# Side-chain swaps in a minibinder against a Paenibacillus SH3 domain protein

The starting design was a 79-residue minibinder set against a variant SH3 domain-containing protein from Paenibacillus, possibly just one domain of it.

Target sequence: MKQYKVVYPHLSNYPDPIVLAIGDVVIYGREDTEFPNWIFCEAIHSKKRGWVPKQILSKPTEENKATVLAHYSAYELTVTPGMLVEKEFELNEWSFVHTTHGEKGWVPNRVLVIRLGENDHIKRSKREVRTYDNNV

Starting binder: SGEESFKEAKEELREAKEELPEGYTLEVVVFILDEEGFIKRVKQMEAPKEDIEEVMEELVEIYEEDPSLDAVVVIRGIQ

In silico complex, binder last:
Amino acid sequence: MKQYKVVYPHLSNYPDPIVLAIGDVVIYGREDTEFPNWIFCEAIHSKKRGWVPKQILSKPTEENKATVLAHYSAYELTVTPGMLVEKEFELNEWSFVHTTHGEKGWVPNRVLVIRLGENDHIKRSKREVRTYDNNV
Amino acid sequence: SGEESFKEAKEELREAKEELPEGYTLEVVVFILDEEGFIKRVKQMEAPKEDIEEVMEELVEIYEEDPSLDAVVVIRGIQ
């Protein structure tokens, strides 16, 4: 796992986040204008609402219903500059991370920078990106 | 459950690869889920035919290493 340092604060906005299991049905709502590919959904069973990554939703029917393809929690992690986190995965400009104390949740990518080790010195210009999705 | 999901994921990729015009790429997301359904790995790509074939081979290897996993492929579009 890669370690990141928090450089901007993020305050969690949802104390009771939407939580979804595989096979749950949601009402497929609007797409977020700030972060593309986040869909505002309402879970039919619980009536909870929240932002869900488009990738974990089936194609919506003509009645705007979609099936959940992976277990999901919308819980956002409150973080402050200087905190260290490990990124588990990312979707749509947000990362699902955990702290050194084991707390997990979403933070926007913009609050994170990769923490360079003593041997991870040097990028030659602006960020050079290999487009590999290397998972261990 | 894992065997069936990996077979379905591979078949969906094979069909999409065959329909993909030359010079175009497939926008695809691959989820690897644990047996409880939580995301363990995500691979998101814009893939030409050659890269799709590599993903299909990778799915075989992932399943052989841990048959308890599930795979879900989501085709987002063609570019």
């Amino acid at each position: 796992m890669k370690q990141y340092k928090v450089v901007y604060p993020h305050l969690s906005n949802y104390p009771d986040p939407i939580v979804l299991a595989i096979g749950d049905v949601v009402i497929y709502g609007r797409e977020d204008t700030e972060f593309p590919n986040w869909i505002f959904c309402e879970a039919i069973h619980s009536k909870k609402r929240g932002w869900v990554p488009k990738q974990i939703l089936s194609k919506p029917t003509e009645e705007n219903k979609a099936t959940v393809l992976a277990h999901y929690s919308a819980y956002e992690l409150t973080v402050t500059p200087g905190m260290l986190v490990e990124k588990e995965f990312e979707l749509n400009e947000w990362s699902f991370v955990h702290t050194t104390h084991g707390e997990k949740g979403w933070v926007p990518n913009r609050v994170l920078v990769i923490r360079l080790g003593e041997n991870d010195h040097i990028k030659r210009s602006k960020r050079e990106v290999r487009t590999y999705d290397n998972n261990v | 459950s894992g065997e069936e999901s990996f077979k379905e994921a591979k078949e969906e990729l094979r069909e999409a690869k065959e329909e993909l015009p030359e010079g175009y790429t497939l926008e695809v997301v691959v989820f690897i889920l644990d047996e409880e359904g939580f995301i363990k790995r995500v691979k998101q790509m814009e893939a030409p035919k050659e890269d799709i074939e590599e993903v299909m081979e990778e799915l075989v290897e992932i399943y052989e290493e841990d048959p308890s996993l599930d795979a879900v492929v989501v085709i987002r579009g063609i570019q």

All structures were predicted, and each effect came from comparing computed interfaces rather than from measurement.

The binder presented three strands and a loop. On its first strand, V29 and F31 lay against target Q55, with F31 also reaching I56. In the loop, E36 and G37 hydrogen-bonded through their backbones to target H71, F38 rested on that histidine, and I39 touched target A70 and F89. On the second strand, V42 met target F89 and Q44 hydrogen-bonded to target Q55. The third strand placed R76 near another positive charge, target K54.

## Trial 1: F31->L and I39->V

Two binder side chains shrank: F31, which had touched target Q55 and I56, and I39, which had touched A70 and F89. Predicted binding was much stronger, and this variant became the parent sequence, the base for further swaps.

L31 now met target Q55 and L69, while V39 kept F89. Binder V42 gained target Q55 and L91, and R76 hydrogen-bonded to the backbone of target L57. Less bulk may have let the strands settle closer, though this trial could not separate the swaps.

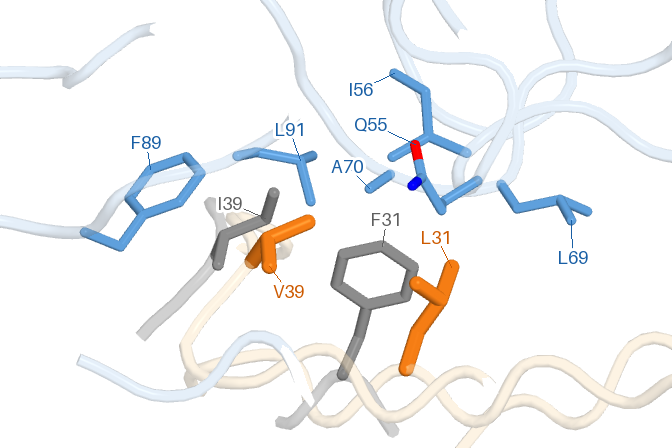
F31->L and I39->V, with old side chains in gray, new ones in orange, and target Q55, I56, L69, A70, F89 and L91 in blue. Only one of the repeated predictions is pictured each time, with dashes for its possible hydrogen bonds; a bond that most other predictions lack is treated as absent in the text.

## Trial 2: R76->L

Leucine replaced binder R76, which in the parent sequence hydrogen-bonded to the backbone of target K54 and L57. The modelled interaction got weaker, so arginine stayed. L76 only grazed target K59. A hydrocarbon side chain cannot donate hydrogen bonds to backbone carbonyls, which probably explained the loss.

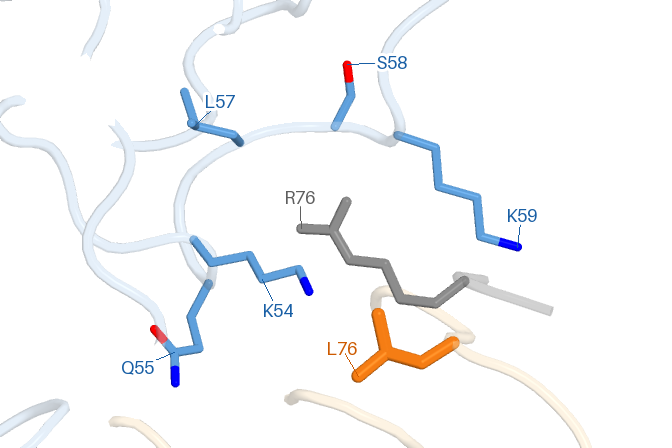
R76->L beside target K54, L57 and K59.

## Trial 3: L33->A and F38->Y

Binder L33, in faint contact with target I22, L69 and A70, was trimmed, and F38, lying on target H71, gained a hydroxyl. The calculation strongly disfavored the pair, and it was dropped. Y38 still lay on H71, but A33 had no lasting contact. Either lost nonpolar cover or a poorly accommodated hydroxyl could have been responsible.

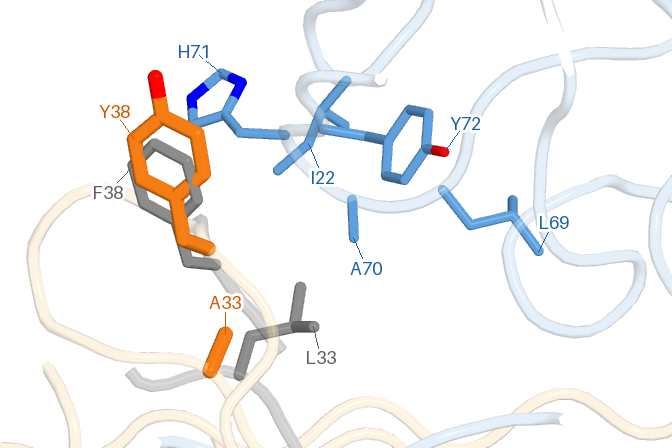
L33->A and F38->Y with target I22, L69, A70 and H71.

## Trial 4: E36->I

Loop residue E36 of the binder, whose backbone bonded to target H71, became isoleucine. This swap was expected to enhance affinity and entered the parent sequence. I36 made the same backbone bond, so the contacts did not explain the gain.

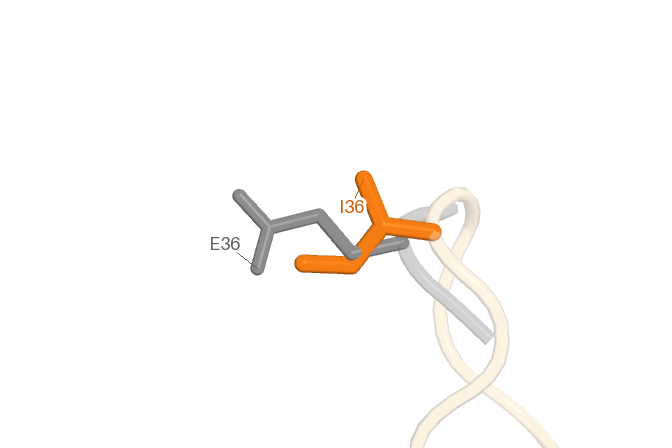
E36->I, with no target residue near enough to be drawn.

## Trial 5: L33->K and R76->K

Lysine replaced both binder L33, then resting on target A70, and R76, which leaned on target K54 and bonded to the K54 and L57 backbone. Predicted binding was weaker, and neither swap was kept.

K33 retained A70 and added a bond to the backbone of target L69. K76 kept the backbone bonds but lost the packing against K54. That loss, or the cost of bringing a charge beside nonpolar A70, may have outweighed the new bond.

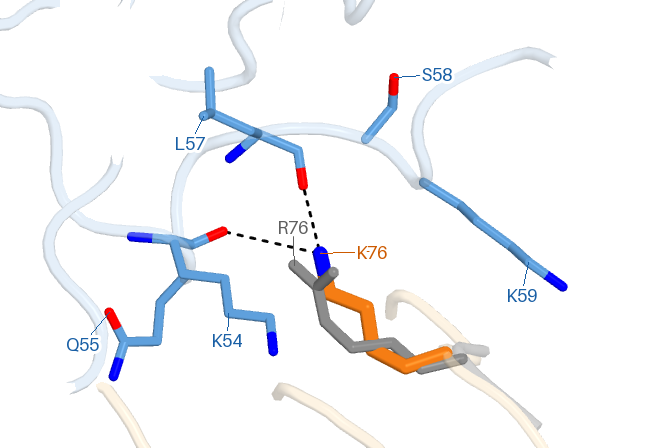
R76->K near target K54, Q55 and L57.

## Trial 6: V42->I

Binder V42, on the second strand against target Q55 and L91, grew by one carbon. The swap was predicted to weaken binding, and valine remained. I42 touched target F89 and L91, but both it and binder L31 lost contact with Q55. The extra bulk seemed to disturb the fit around that glutamine.

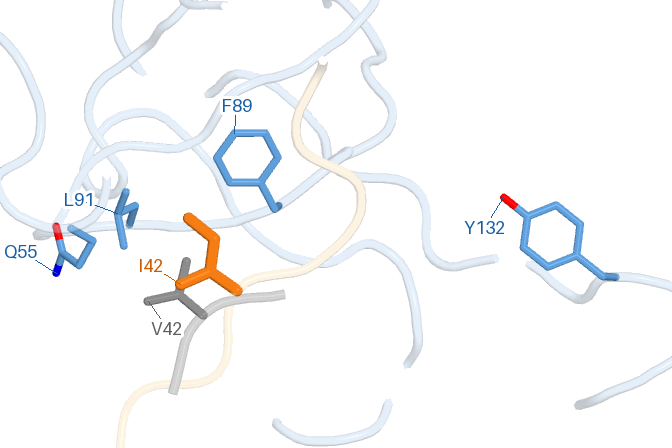
V42->I among target Q55, F89, L91 and Y132.

## Trial 7: Q44->Y and R76->L

This trial changed binder Q44, a hydrogen-bond partner of target Q55, and R76, a partner of the target backbone at K54 and L57. The modelled interaction got far weaker, leaving the parent sequence unchanged. The binder could no longer be placed reliably. Leucine alone had cost less in an earlier background, hinting that tyrosine added to the harm.

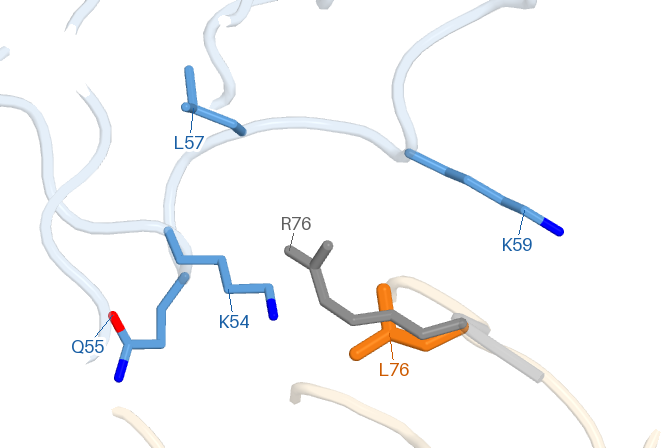
R76->L with target K54, Q55, L57 and K59.

## Trial 8: L31->I and F38->V

Beta-branched residues replaced binder L31, nestled among target Q55, I56 and L69, and F38, which covered target H71. The pair was expected to reduce affinity sharply and was discarded. I31 held only L69 and V38 scarcely reached H71, although binder Q44 gained packing against Q55. Both new side chains probably lacked the reach or shape to fill their sites.

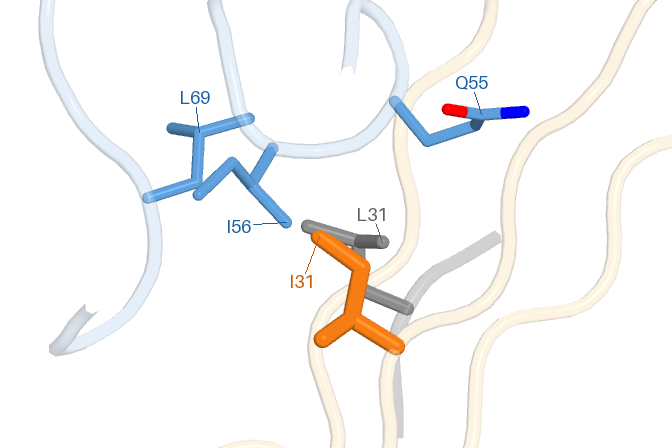
L31->I facing target Q55, I56 and L69.

## Trial 9: L33->R and R41->V

Binder L33, against target A70, became arginine, while R41, a second-strand residue without a consistent target contact, became valine. Predicted binding was much weaker, and the parent sequence stood. No dependable pose emerged from which to read contacts. A long, charged side chain may have suited the A70 site poorly, but its effect was not isolated.

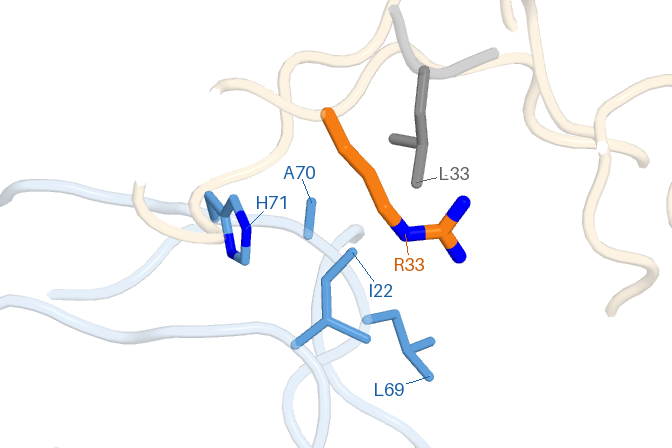
L33->R, laid onto the earlier design's pose, with target I22, L69, A70 and H71.

## Trial 10: V29->T and Q44->D

Both swaps bordered target Q55, which binder V29 touched and binder Q44 hydrogen-bonded. The calculation favored the pair, and both joined the parent sequence. T29 kept its contact, while D44 now packed against Q55 as well as bonding to it. A short carboxylate and a nearby hydroxyl plausibly suited the glutamine's polar amide, though neither could be credited alone.

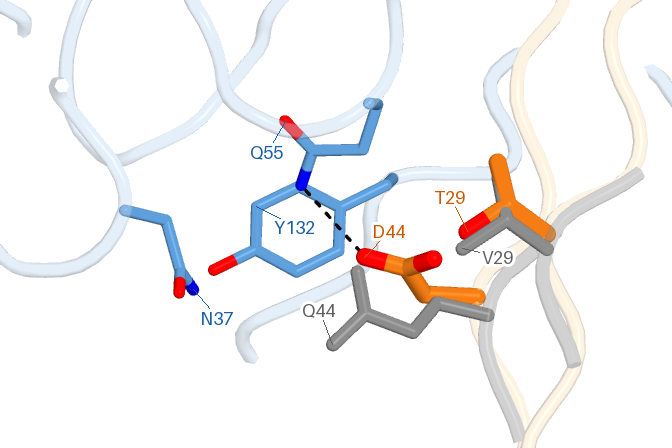
V29->T and Q44->D with target N37, Q55 and Y132.

## Trial 11: D44->E and R76->N

Binder D44, bonded and packed to target Q55, was lengthened, and R76, bonded to the target's K54 and L57 backbone, was shortened. Together they were predicted to weaken binding and were set aside.

E44 preserved the Q55 contacts, but N76 merely brushed target K59. The binder shifted, its V42 gaining target F89 and its L31 losing I56. Asparagine was probably too short to reach arginine's partners.

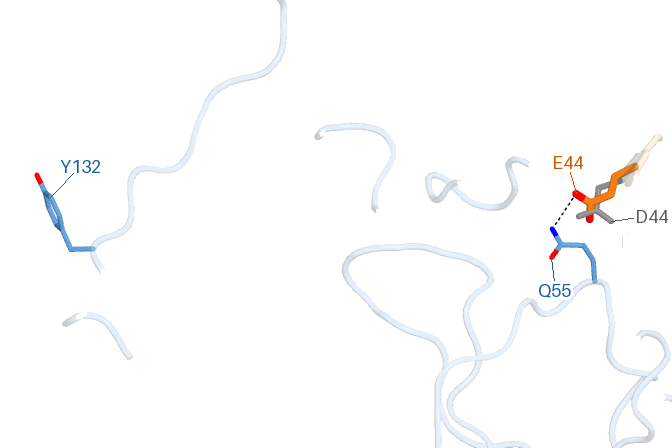
D44->E beside target Q55 and Y132.

## Trial 12: R76->S

Serine took the place of binder R76, the link to the backbone of target K54 and L57. The modelled interaction got weaker, and arginine was retained. S76 hardly touched target K59, and the pose moved. Polarity without length was apparently insufficient here.

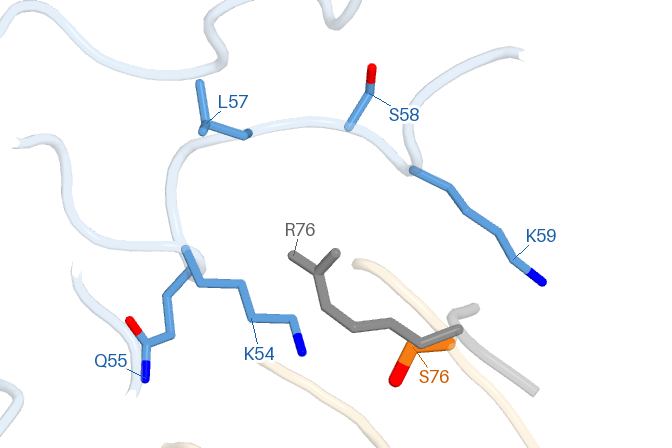
R76->S near target K54, L57, S58 and K59.

## Trial 13: I36->Y and R76->D

Binder I36, backbone-bonded to target H71, became aromatic, and R76, bonded to target K54 and L57, became acidic. This combination was disfavored by the calculation and went no further. Y36 kept its backbone bond, whereas D76 only skimmed target K59. A carboxylate cannot donate to carbonyls, making position 76 the likelier cause.

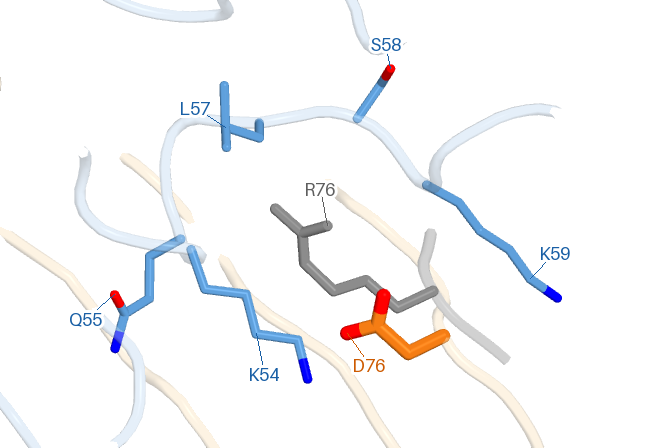
R76->D alongside target K54, L57 and K59.

## Trial 14: T29->V and I36->D

Binder T29, against target Q55, reverted to valine, and I36, backbone-bonded to target H71, became aspartate. Predicted binding was about the same, so the parent sequence was kept. Both contacts persisted. The positions may have tolerated these side chains, or opposing effects may have cancelled.

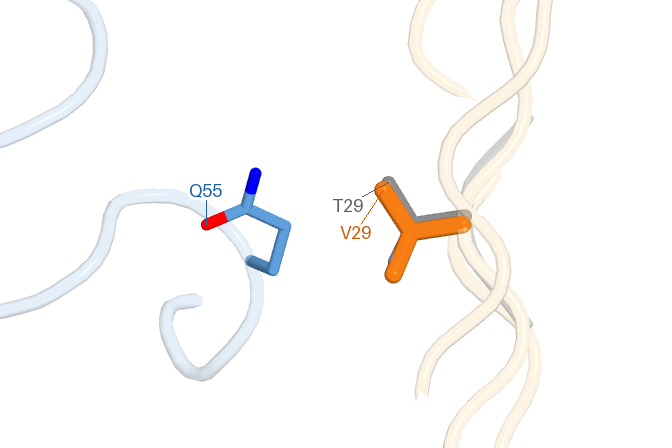
T29->V next to target Q55.

## Trial 15: I36->V and V39->L

In the binder loop, I36, backbone-bonded to target H71, lost a carbon, and V39, against target F89, gained one. The swaps were expected to reduce affinity and were not adopted. Both residues kept their partners, and binder R76 even added a bond to the backbone of target Q55, so the contacts left the decline unexplained.

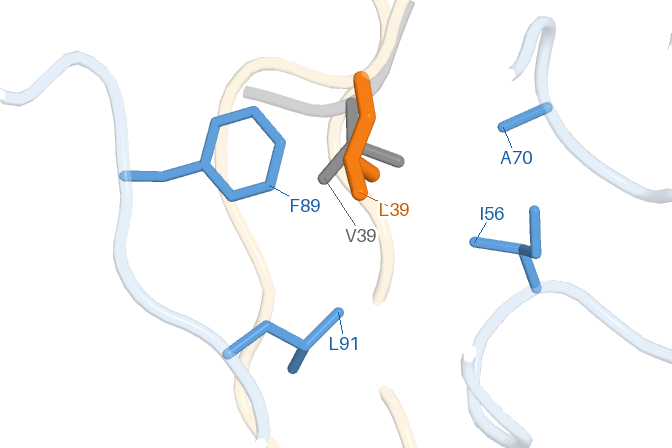
V39->L among target I56, A70, F89 and L91.

## Trial 16: G37->Y and V72->Y

Tyrosines replaced binder G37, bonded backbone to backbone with target H71, and V72, which lay against target L69 from the third strand. The modelled interaction got much weaker, and both were rejected. The binder's placement became uncertain. The loop may have needed glycine's conformational freedom, or either ring may have crowded the interface.

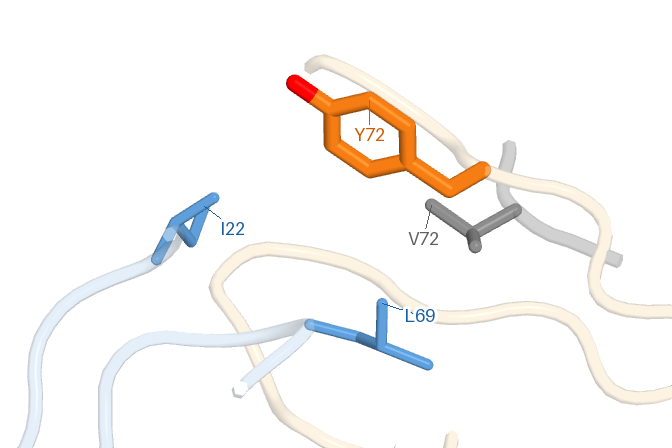
V72->Y, overlaid on the earlier design's pose, with target I22 and L69.

## Trial 17: F38->N and V39->F

Binder F38, on target H71, became a small amide, and V39, on target F89, became aromatic. The pair was predicted to weaken binding greatly and was left behind. With no trustworthy pose, lost cover over H71 and crowding near F89 remained only possible explanations.

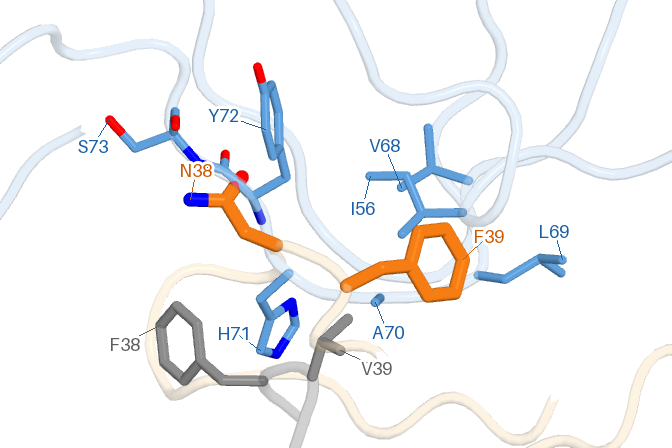
F38->N and V39->F, superimposed on the earlier design's pose, with target I56, L69, A70 and H71.

## Trial 18: V39->I

Binder V39, touching target F89, returned to its original isoleucine. Expected affinity was essentially unchanged, and valine stayed. I39 reached target I56 and A70 as well as F89, so wider contact brought no evident benefit. This suggested that F31->L had driven the first trial's gain, although the background had since changed.

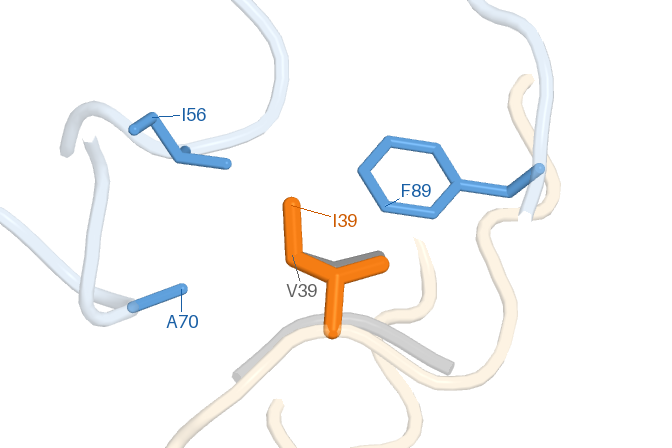
V39->I with target I56, A70 and F89.

## The final design

The best design came from trial 10 and carried V29->T, F31->L, E36->I, I39->V and Q44->D. Its predicted binding was much stronger than the starting design's, and its interface was modelled with confidence.

Final binder: SGEESFKEAKEELREAKEELPEGYTLEVTVLILDEIGFVKRVKDMEAPKEDIEEVMEELVEIYEEDPSLDAVVVIRGIQ

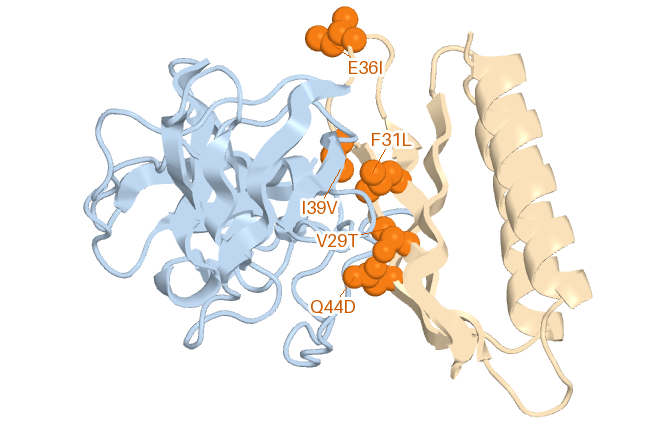
The whole final complex, with the target pale blue, the binder pale orange and side chains that differ from the start as orange spheres.

## What the predictions favored

The predictions favored a closely fitted nonpolar center: binder L31 against target Q55, I56 and L69, L33 on A70, and valines at 42 and 72 against L91 and L69 respectively. Valine and isoleucine served about equally at binder position 39, facing target F89. At target H71, the preferred loop offered backbone hydrogen bonds from 36 and G37, plus the ring of F38. Isoleucine outperformed glutamate at 36 for no visible reason.

Among polar contacts, the calculation preferred binder T29 with D44 around target Q55, and arginine at 76 as a long hydrogen-bond donor to the backbone of target K54 and L57.

The clearest things to avoid were leucine or serine at 76 and isoleucine at 42, and every variant lacking R76 was disfavored. Paired swaps argued, less directly, against alanine or a positive charge at 33, isoleucine at 31, replacing F38, and large rings at 37, 39, 44 or 72.